# Reshaping a nanobody interface with HupJ

The target was the hydrogenase expression/formation protein HupJ from Bradyrhizobium diazoefficiens, or possibly one domain of it. The site combined helix and strand surfaces with loops bearing proline and other hydrophobic side chains.

Target sequence: MTGSAPNPDADAVAWGDLLAGSYREIGERAMRDLPIYNDALGVEAVGFRAFNGTIVGIMVTPWFMNVVLPASAVAQATSGATARIRFPAGDIEFTISEVGQIGRIASCSLFSPMFQFADMDAARATAEAALAELMLPADSEEAVRRREPATTPIDRRNFLRGTLTERRG

Starting nanobody (VHH) sequence: QVQLVESGGGVVQPGRSLRLSCAASGFISDNDLSGWYRQAPGKQRELVAYIIESSSLRRYADSVKGRFTISRDNSKNTMYLQMNSLKPEDTAVYYCARVDLGGFGKMYWGQGTQVTVSS

This is the structural model for those sequences.
Amino acid sequence: MTGSAPNPDADAVAWGDLLAGSYREIGERAMRDLPIYNDALGVEAVGFRAFNGTIVGIMVTPWFMNVVLPASAVAQATSGATARIRFPAGDIEFTISEVGQIGRIASCSLFSPMFQFADMDAARATAEAALAELMLPADSEEAVRRREPATTPIDRRNFLRGTLTERRG
Amino acid sequence: QVQLVESGGGVVQPGRSLRLSCAASGFISDNDLSGWYRQAPGKQRELVAYIIESSSLRRYADSVKGRFTISRDNSKNTMYLQMNSLKPEDTAVYYCARVDLGGFGKMYWGQGTQVTVSS
């Protein structure tokens, strides 16, 4: 090992992998037997990177896809509280949750359940697109082309969500 | 901490209706799974119906499809189970339950409410 400078993006990836490990344990202990568990999927940390002095990424699991940050990114640390976090695309509301030994995280739901995703390639591609949309400034030419009306910052967690498909029992 | 309190159980004749309520207190994620389970004497607890808040997805056990309807009033933080065309086979203790899908994986349960369908 050389004495390289710190790499905040590498630190973000490492944190995402630790969080993914926690969700794998939660999946086996608590979620696998629920009817919303998509057996075609696994747990994967997608696109974790340094962002505004903290970390952001998307956690994909068999039962949700969420934007996540560590709780240190927000002033309100109480589980169950909400916090608004500014992204280039707009302000987004997050909820504080406790996740095992990782501690508290801030999360915003993109999808729950995950029935529309046939495999991890599809889920990963959607997660990557969601991150790109989140980082696209609301007043950019590309953002205006994608959104018919120019709107205030995004306050809906479902902005990037596709149409949900109901499954027959 | 989440606390769940069921109400609306009772004794009714076959063919009648009841509406169960499940009031929640404490901070509740918008990304949860909420549902109704029942347990008849000598039987295992079974899932009757559930709703996922963020998607409004609703699912029912085959034995209650077309007769029961799950719904939710977020302004009152209350979940409901409308039970129509009740049969003696519906006799059970009914429990509401919730789990935060993005959280620790803890399932919260109410204490149960008795539903008895008999002549």

All structures and changes in binding were computed from predicted interfaces, not measured. Residues are numbered sequentially along each chain, not by an antibody scheme.

Initially, the binder's Leu33, Leu47, Tyr50, Ile52 and Leu57 covered two target loops, around Ile36 and Pro113. Its third complementarity-determining region (CDR3) formed backbone hydrogen bonds to target Tyr23, Arg29, Trp63 and Glu98. Each step modified the template, meaning the best design so far, and was compared with it.

## Step 1: D32Y + S56G

With D32Y in CDR1 and S56G in CDR2, the design ranked far lower. Neither original residue had a steady target contact, and the variant could not be placed reliably, so contacts did not explain the loss. A bulky ring or a more flexible backbone may have altered the binder's loops.

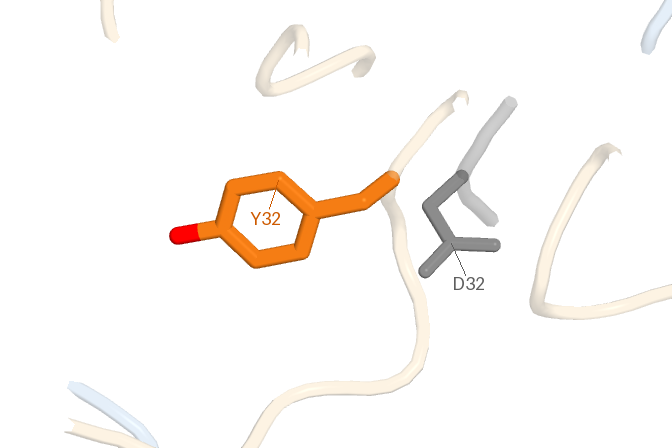
Binder substitution D32Y, with no target residue near enough to draw; close-ups show old side chains in gray, new ones in orange and target residues in blue. The close-ups each come from a single predicted structure, whose polar contacts are dashed; only those that persist from model to model count as bonds in the text.

## Step 2: S54R + G105V

Predicted affinity was much lower after S54R + G105V. In CDR2, Ser54 had hydrogen-bonded to target Ser112 and Arg161, while CDR3's Gly105 grazed the target helix around Ala30. No dependable binding arrangement emerged, perhaps because one or both larger side chains lacked room.

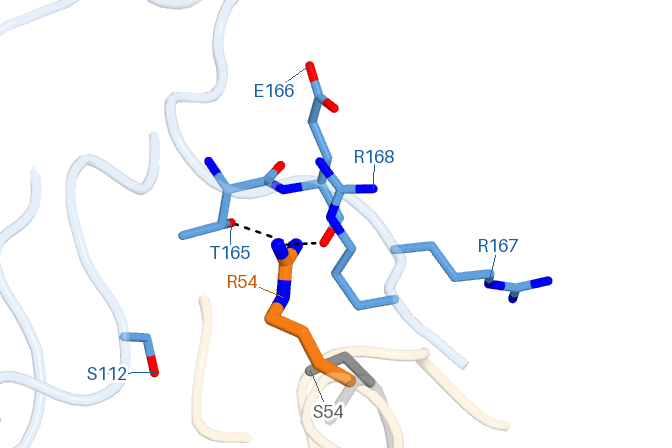
S54R, with the old binder laid onto the new pose, near target Ser112 and Thr165 to Arg168.

## Step 3: G103Y + F104G

The CDR3 pair G103Y + F104G ranked far below the template. Binder Gly103 had lain close to target Tyr23 and Ser97, and Phe104 had rested against target Val99 and Gly100. The new complex was too uncertain to interpret, although moving the aromatic bulk by one position could have both crowded the loop and removed useful packing.

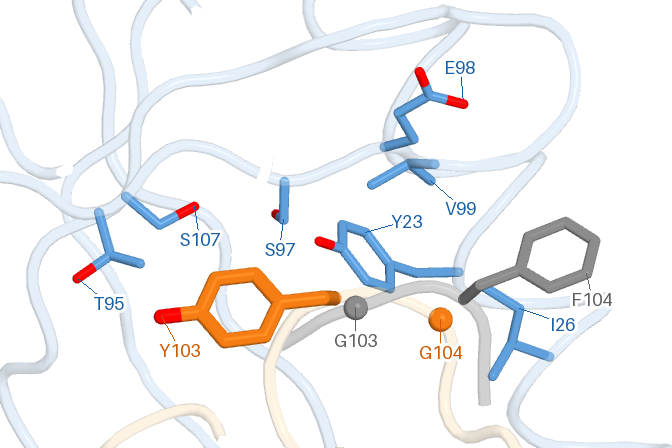
G103Y + F104G beside target Tyr23, Ile26 and Ser97 to Val99.

## Step 4: L57F + F104N

The modelled interface improved greatly with L57F + F104N, which became the template. In CDR2, Phe57 met target Pro113 and Phe115 as leucine had, plausibly offering those rings a broader face. In CDR3, Asn104 kept the backbone bonds to target Arg29 and Glu98 and the contact with Val99, but exchanged packing against target Gly100 for a hydrogen bond to its backbone. An amide suits such an exposed peptide group, though either substitution could have driven the gain.

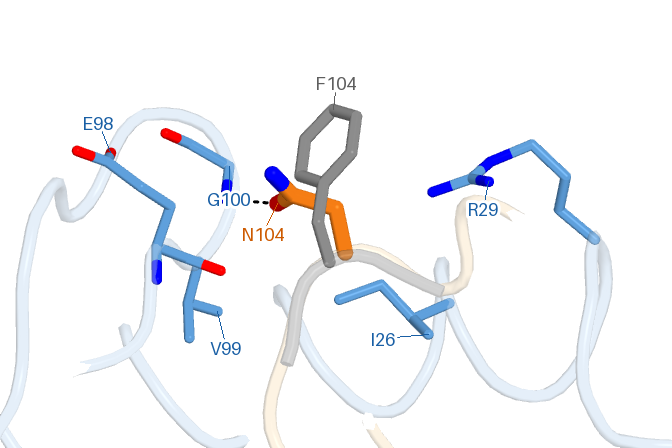
F104N among target Ile26, Arg29, Glu98, Val99 and Gly100.

## Step 5: N31Y + F57V

N31Y + F57V lowered predicted affinity sharply. Where CDR1's Asn31 had only brushed the target, tyrosine lay against target Thr95 and Ser107 to Ser109 and hydrogen-bonded to Arg157 and the strand backbone. Binder Val57 kept target Pro113 but lost Phe115, which binder Arg59 picked up. Losing the ring at 57 may have outweighed the new contacts, or the tyrosine carried its own cost.

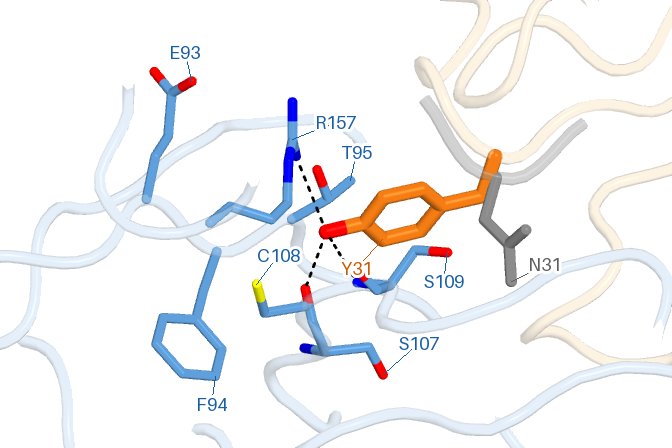
N31Y with target Thr95, Ser107, Cys108, Ser109 and Arg157.

## Step 6: D100T + G103K

The design carrying D100T + G103K in CDR3 ranked much lower. Binder Asp100 had hydrogen-bonded to target Ser97, and Gly103 had sat between the target's helix and strand. The variant's placement was unreliable, as when tyrosine occupied 103, suggesting little space for a side chain there.

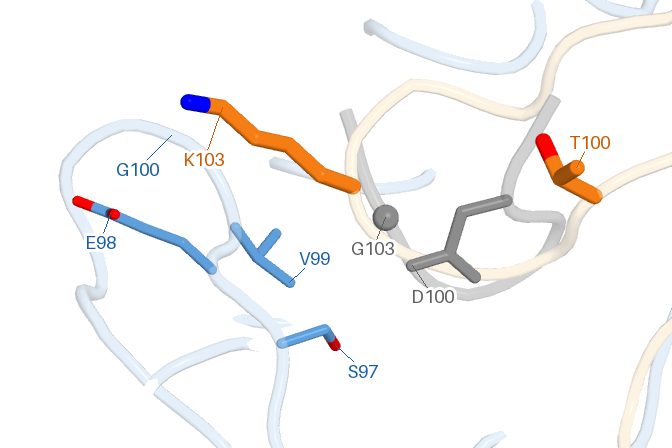
D100T + G103K alongside target Ser97 to Gly100.

## Step 7: S54Q + L101Y

With S54Q + L101Y, the modelled interface deteriorated markedly. Binder Gln54 gained a hydrogen bond to target Ser109. In CDR3, Tyr101 retained leucine's contacts with target Trp63 and also reached Met31, Ile36, Phe64 and Ser112. However, binder Leu33 and Tyr50 lost target Ile36, and binder Ser55 lost its bond to the target's Ser112 backbone. The larger residues may have made their contacts at their neighbors' expense.

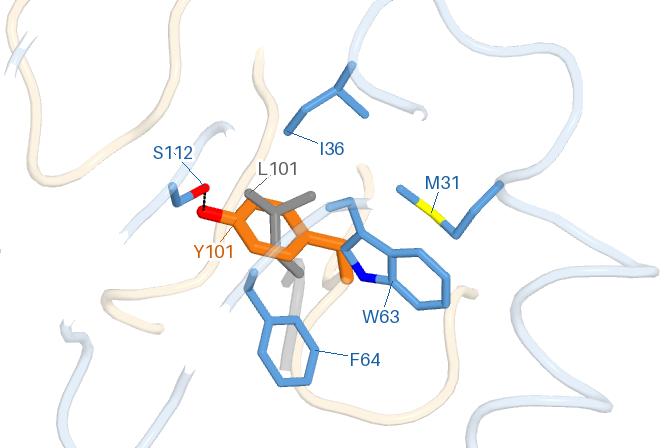
L101Y amid target Met31, Ile36, Trp63, Phe64 and Ser112.

## Step 8: F27E + D100F

F27E + D100F left predicted affinity about the same, and the template was kept. In CDR1, Glu27 gave up phenylalanine's contact with target Gly80. Binder Phe100 leaned on target Ser97 instead of hydrogen-bonding to it, while binder Asn31 and Ser54 gained bonds to target Ser109 and Ser112, respectively. Either the old contacts mattered little or the changes offset each other.

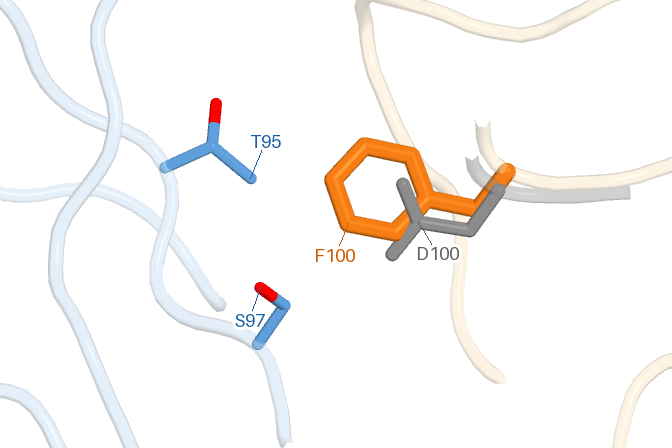
D100F next to target Thr95 and Ser97.

## Step 9: L33F + G102V

L33F + G102V ranked slightly higher and was carried forward. In CDR1, Phe33 added target Pro35 to leucine's contacts with Leu34 and Ile36. In CDR3, Val102 preserved the backbone bond to target Tyr23 and reached Phe64, while neighboring Leu101 gained target Ile36. The modest benefit probably came from extending hydrophobic contact without displacing existing interactions.

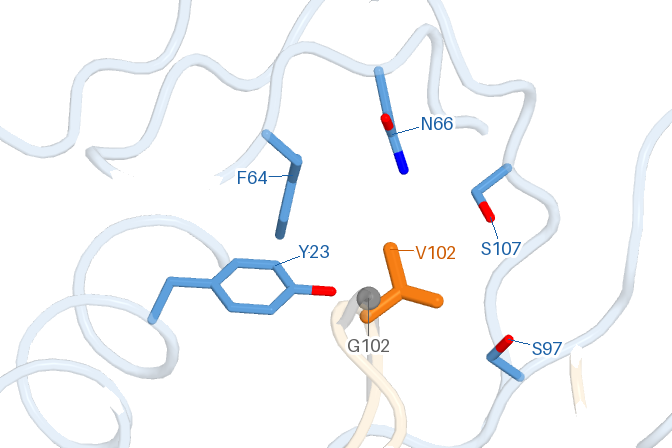
G102V facing target Tyr23, Phe64, Asn66, Ser97 and Ser107.

## Step 10: Y50M + F57M

Predicted affinity fell steeply with Y50M + F57M in CDR2. Met50 still touched target Pro35 and Ile36, but Met57 exchanged target Phe115 for Ile36. Binder Phe33 and Leu101 lost Ile36, and binder Ile52 lost Pro113. A new salt bridge from binder Asp30 to target Arg167 did not compensate. Flexible methionines may have supported this patch less well than flat, rigid rings.

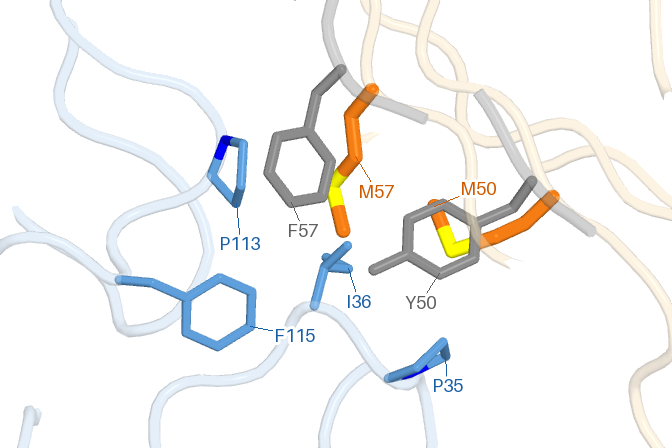
Y50M + F57M against target Pro35, Ile36, Pro113 and Phe115.

## Step 11: Y50S + I52Y

Y50S + I52Y, also in CDR2, ranked far lower. Ser50 scarcely reached target Pro35 and no longer covered Ile36. Tyr52 gained a hydrogen bond to target Ser112 but likewise left Ile36, while binder Phe57 shifted from target Pro113 toward Pro35 and Ile36. A ring at 52 apparently could not replace one at 50.

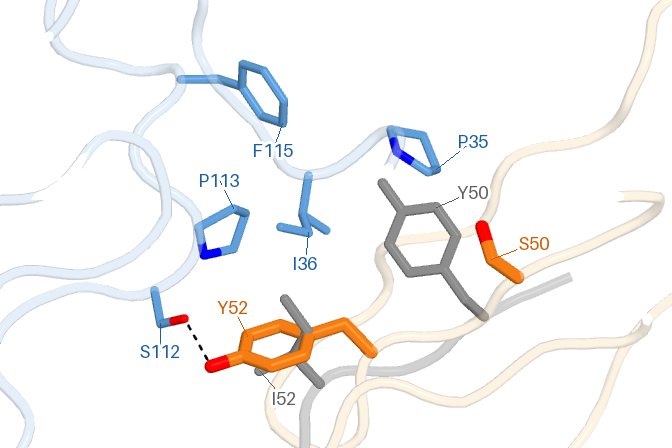
Y50S + I52Y near target Pro35, Ile36, Ser112, Pro113 and Phe115.

## Step 12: I28T + E53S

After I28T + E53S, the modelled interface improved, and this design became the template. In CDR1, Thr28 just grazed target Gly80, where isoleucine had made no steady contact. CDR2 position 53 had no lasting partner before or after, and binder Phe27 and Ile52 lost target Gly80 and Pro113, respectively. These contacts did not explain the gain, which may have reflected loop shape or the removal of a negative charge.

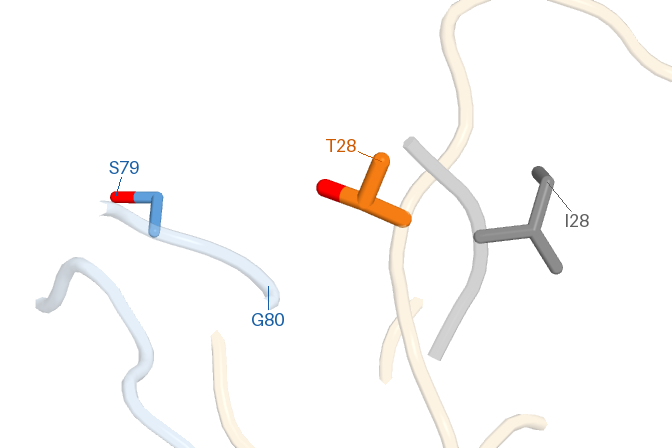
I28T beside target Ser79 and Gly80.

## Step 13: S54V + N104D

The ranking was essentially unchanged by S54V + N104D, so neither was retained. Binder Val54 settled against target Ser109, which serine had only skimmed. Binder Asp104 kept the backbone bond to target Arg29 but lost Val99 and Gly100. Unlike asparagine, a charged aspartate side chain cannot donate a hydrogen bond, and valine's packing may have balanced that loss.

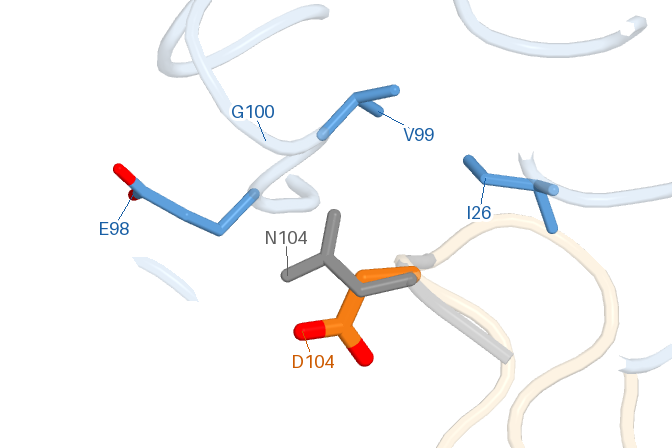
N104D with target Ile26, Glu98, Val99 and Gly100.

## Step 14: F33M + V102T

F33M + V102T gave a predicted affinity similar to that of the template, which stayed in place. Binder Met33 touched target Pro35 and Ile36 instead of Leu34 and Pro35. Binder Thr102, shaped much like valine, kept target Tyr23 and Ser97 and added a hydrogen bond to Asn66. Binder Leu101 lost target Met31 and Ile36, possibly cancelling any benefit.

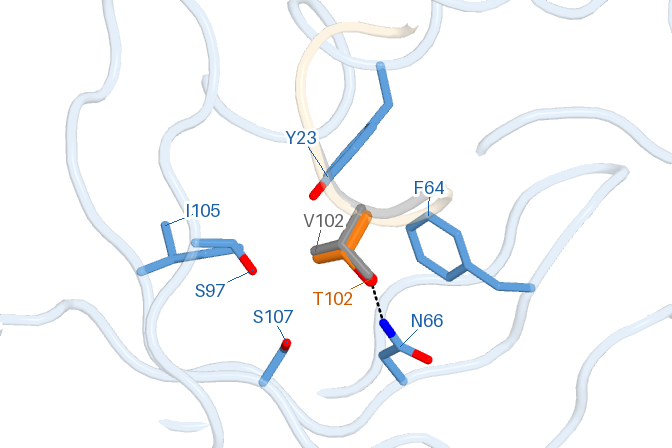
V102T among target Tyr23, Phe64, Asn66 and Ser97.

## Step 15: F33W + L101F

The modelled interface deteriorated greatly with F33W + L101F. Binder Trp33 traded target Pro35 for Ile36, while Phe101 kept leucine's partners. Binder Ile52 lost target Ile36, and binder Val102 lost Ser97, despite gains elsewhere. Two enlarged side chains converging on Ile36 may have crowded the patch.

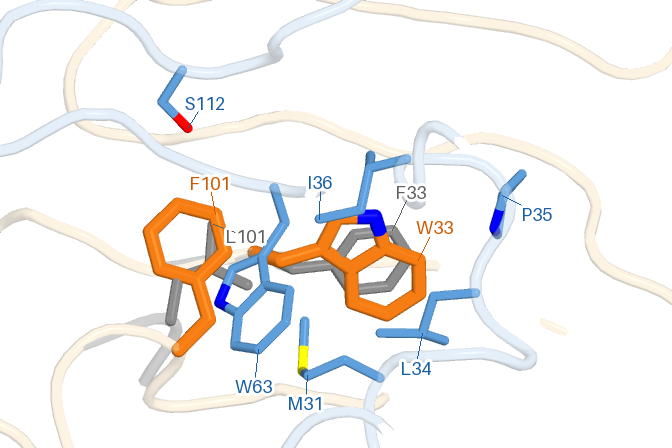
F33W + L101F around target Met31, Leu34, Pro35, Ile36 and Trp63.

## The resulting design

The best design came from step 12 and carried I28T + L33F + E53S + L57F + G102V + F104N. It ranked far higher than the starting nanobody, and its interface was predicted with confidence.

Final sequence: QVQLVESGGGVVQPGRSLRLSCAASGFTSDNDFSGWYRQAPGKQRELVAYIISSSSFRRYADSVKGRFTISRDNSKNTMYLQMNSLKPEDTAVYYCARVDLVGNGKMYWGQGTQVTVSS

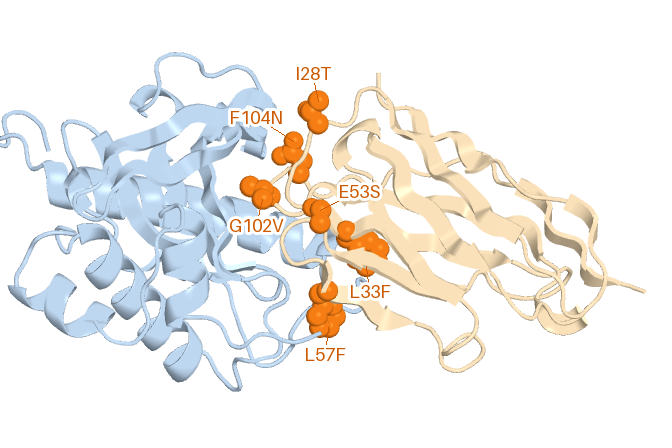
The whole final complex, with HupJ pale blue, the nanobody pale orange and side chains that differ from the start as orange spheres.

## What HupJ wants from a binder

Because substitutions came in pairs, preferences at single positions remain inferences. The predictions favored a hydrophobic surface over the target's Leu34 to Ile36 and Ser112 to Phe115 loops, built from binder Phe33, framework Leu47, Tyr50, Ile52 and Phe57. Aromatic rings were preferred at 50 and 57, while methionine appeared acceptable at 33. Hydrogen bonds from binder Ser55 to the target's Ser112 backbone and from binder Asp30 to target Thr95 supplemented this packing.

In CDR3, the predictions favored leucine at 101, a small branched residue at 102, glycine at 103 and asparagine, or possibly aspartate, at 104. These preserved the loop's backbone bonds to target Trp63, Tyr23 and Arg29.

The predictions argued against aromatics at binder position 101, tryptophan at 33, long side chains at 54, added bulk at 103 or 105, and loss of the rings at 50 or 57. Positions without steady contacts also deserved care, since changing them moved the ranking in both directions. Extra contacts alone were no guarantee: designs that gained them while broadly disturbing the packing around target Ile36 ranked far lower.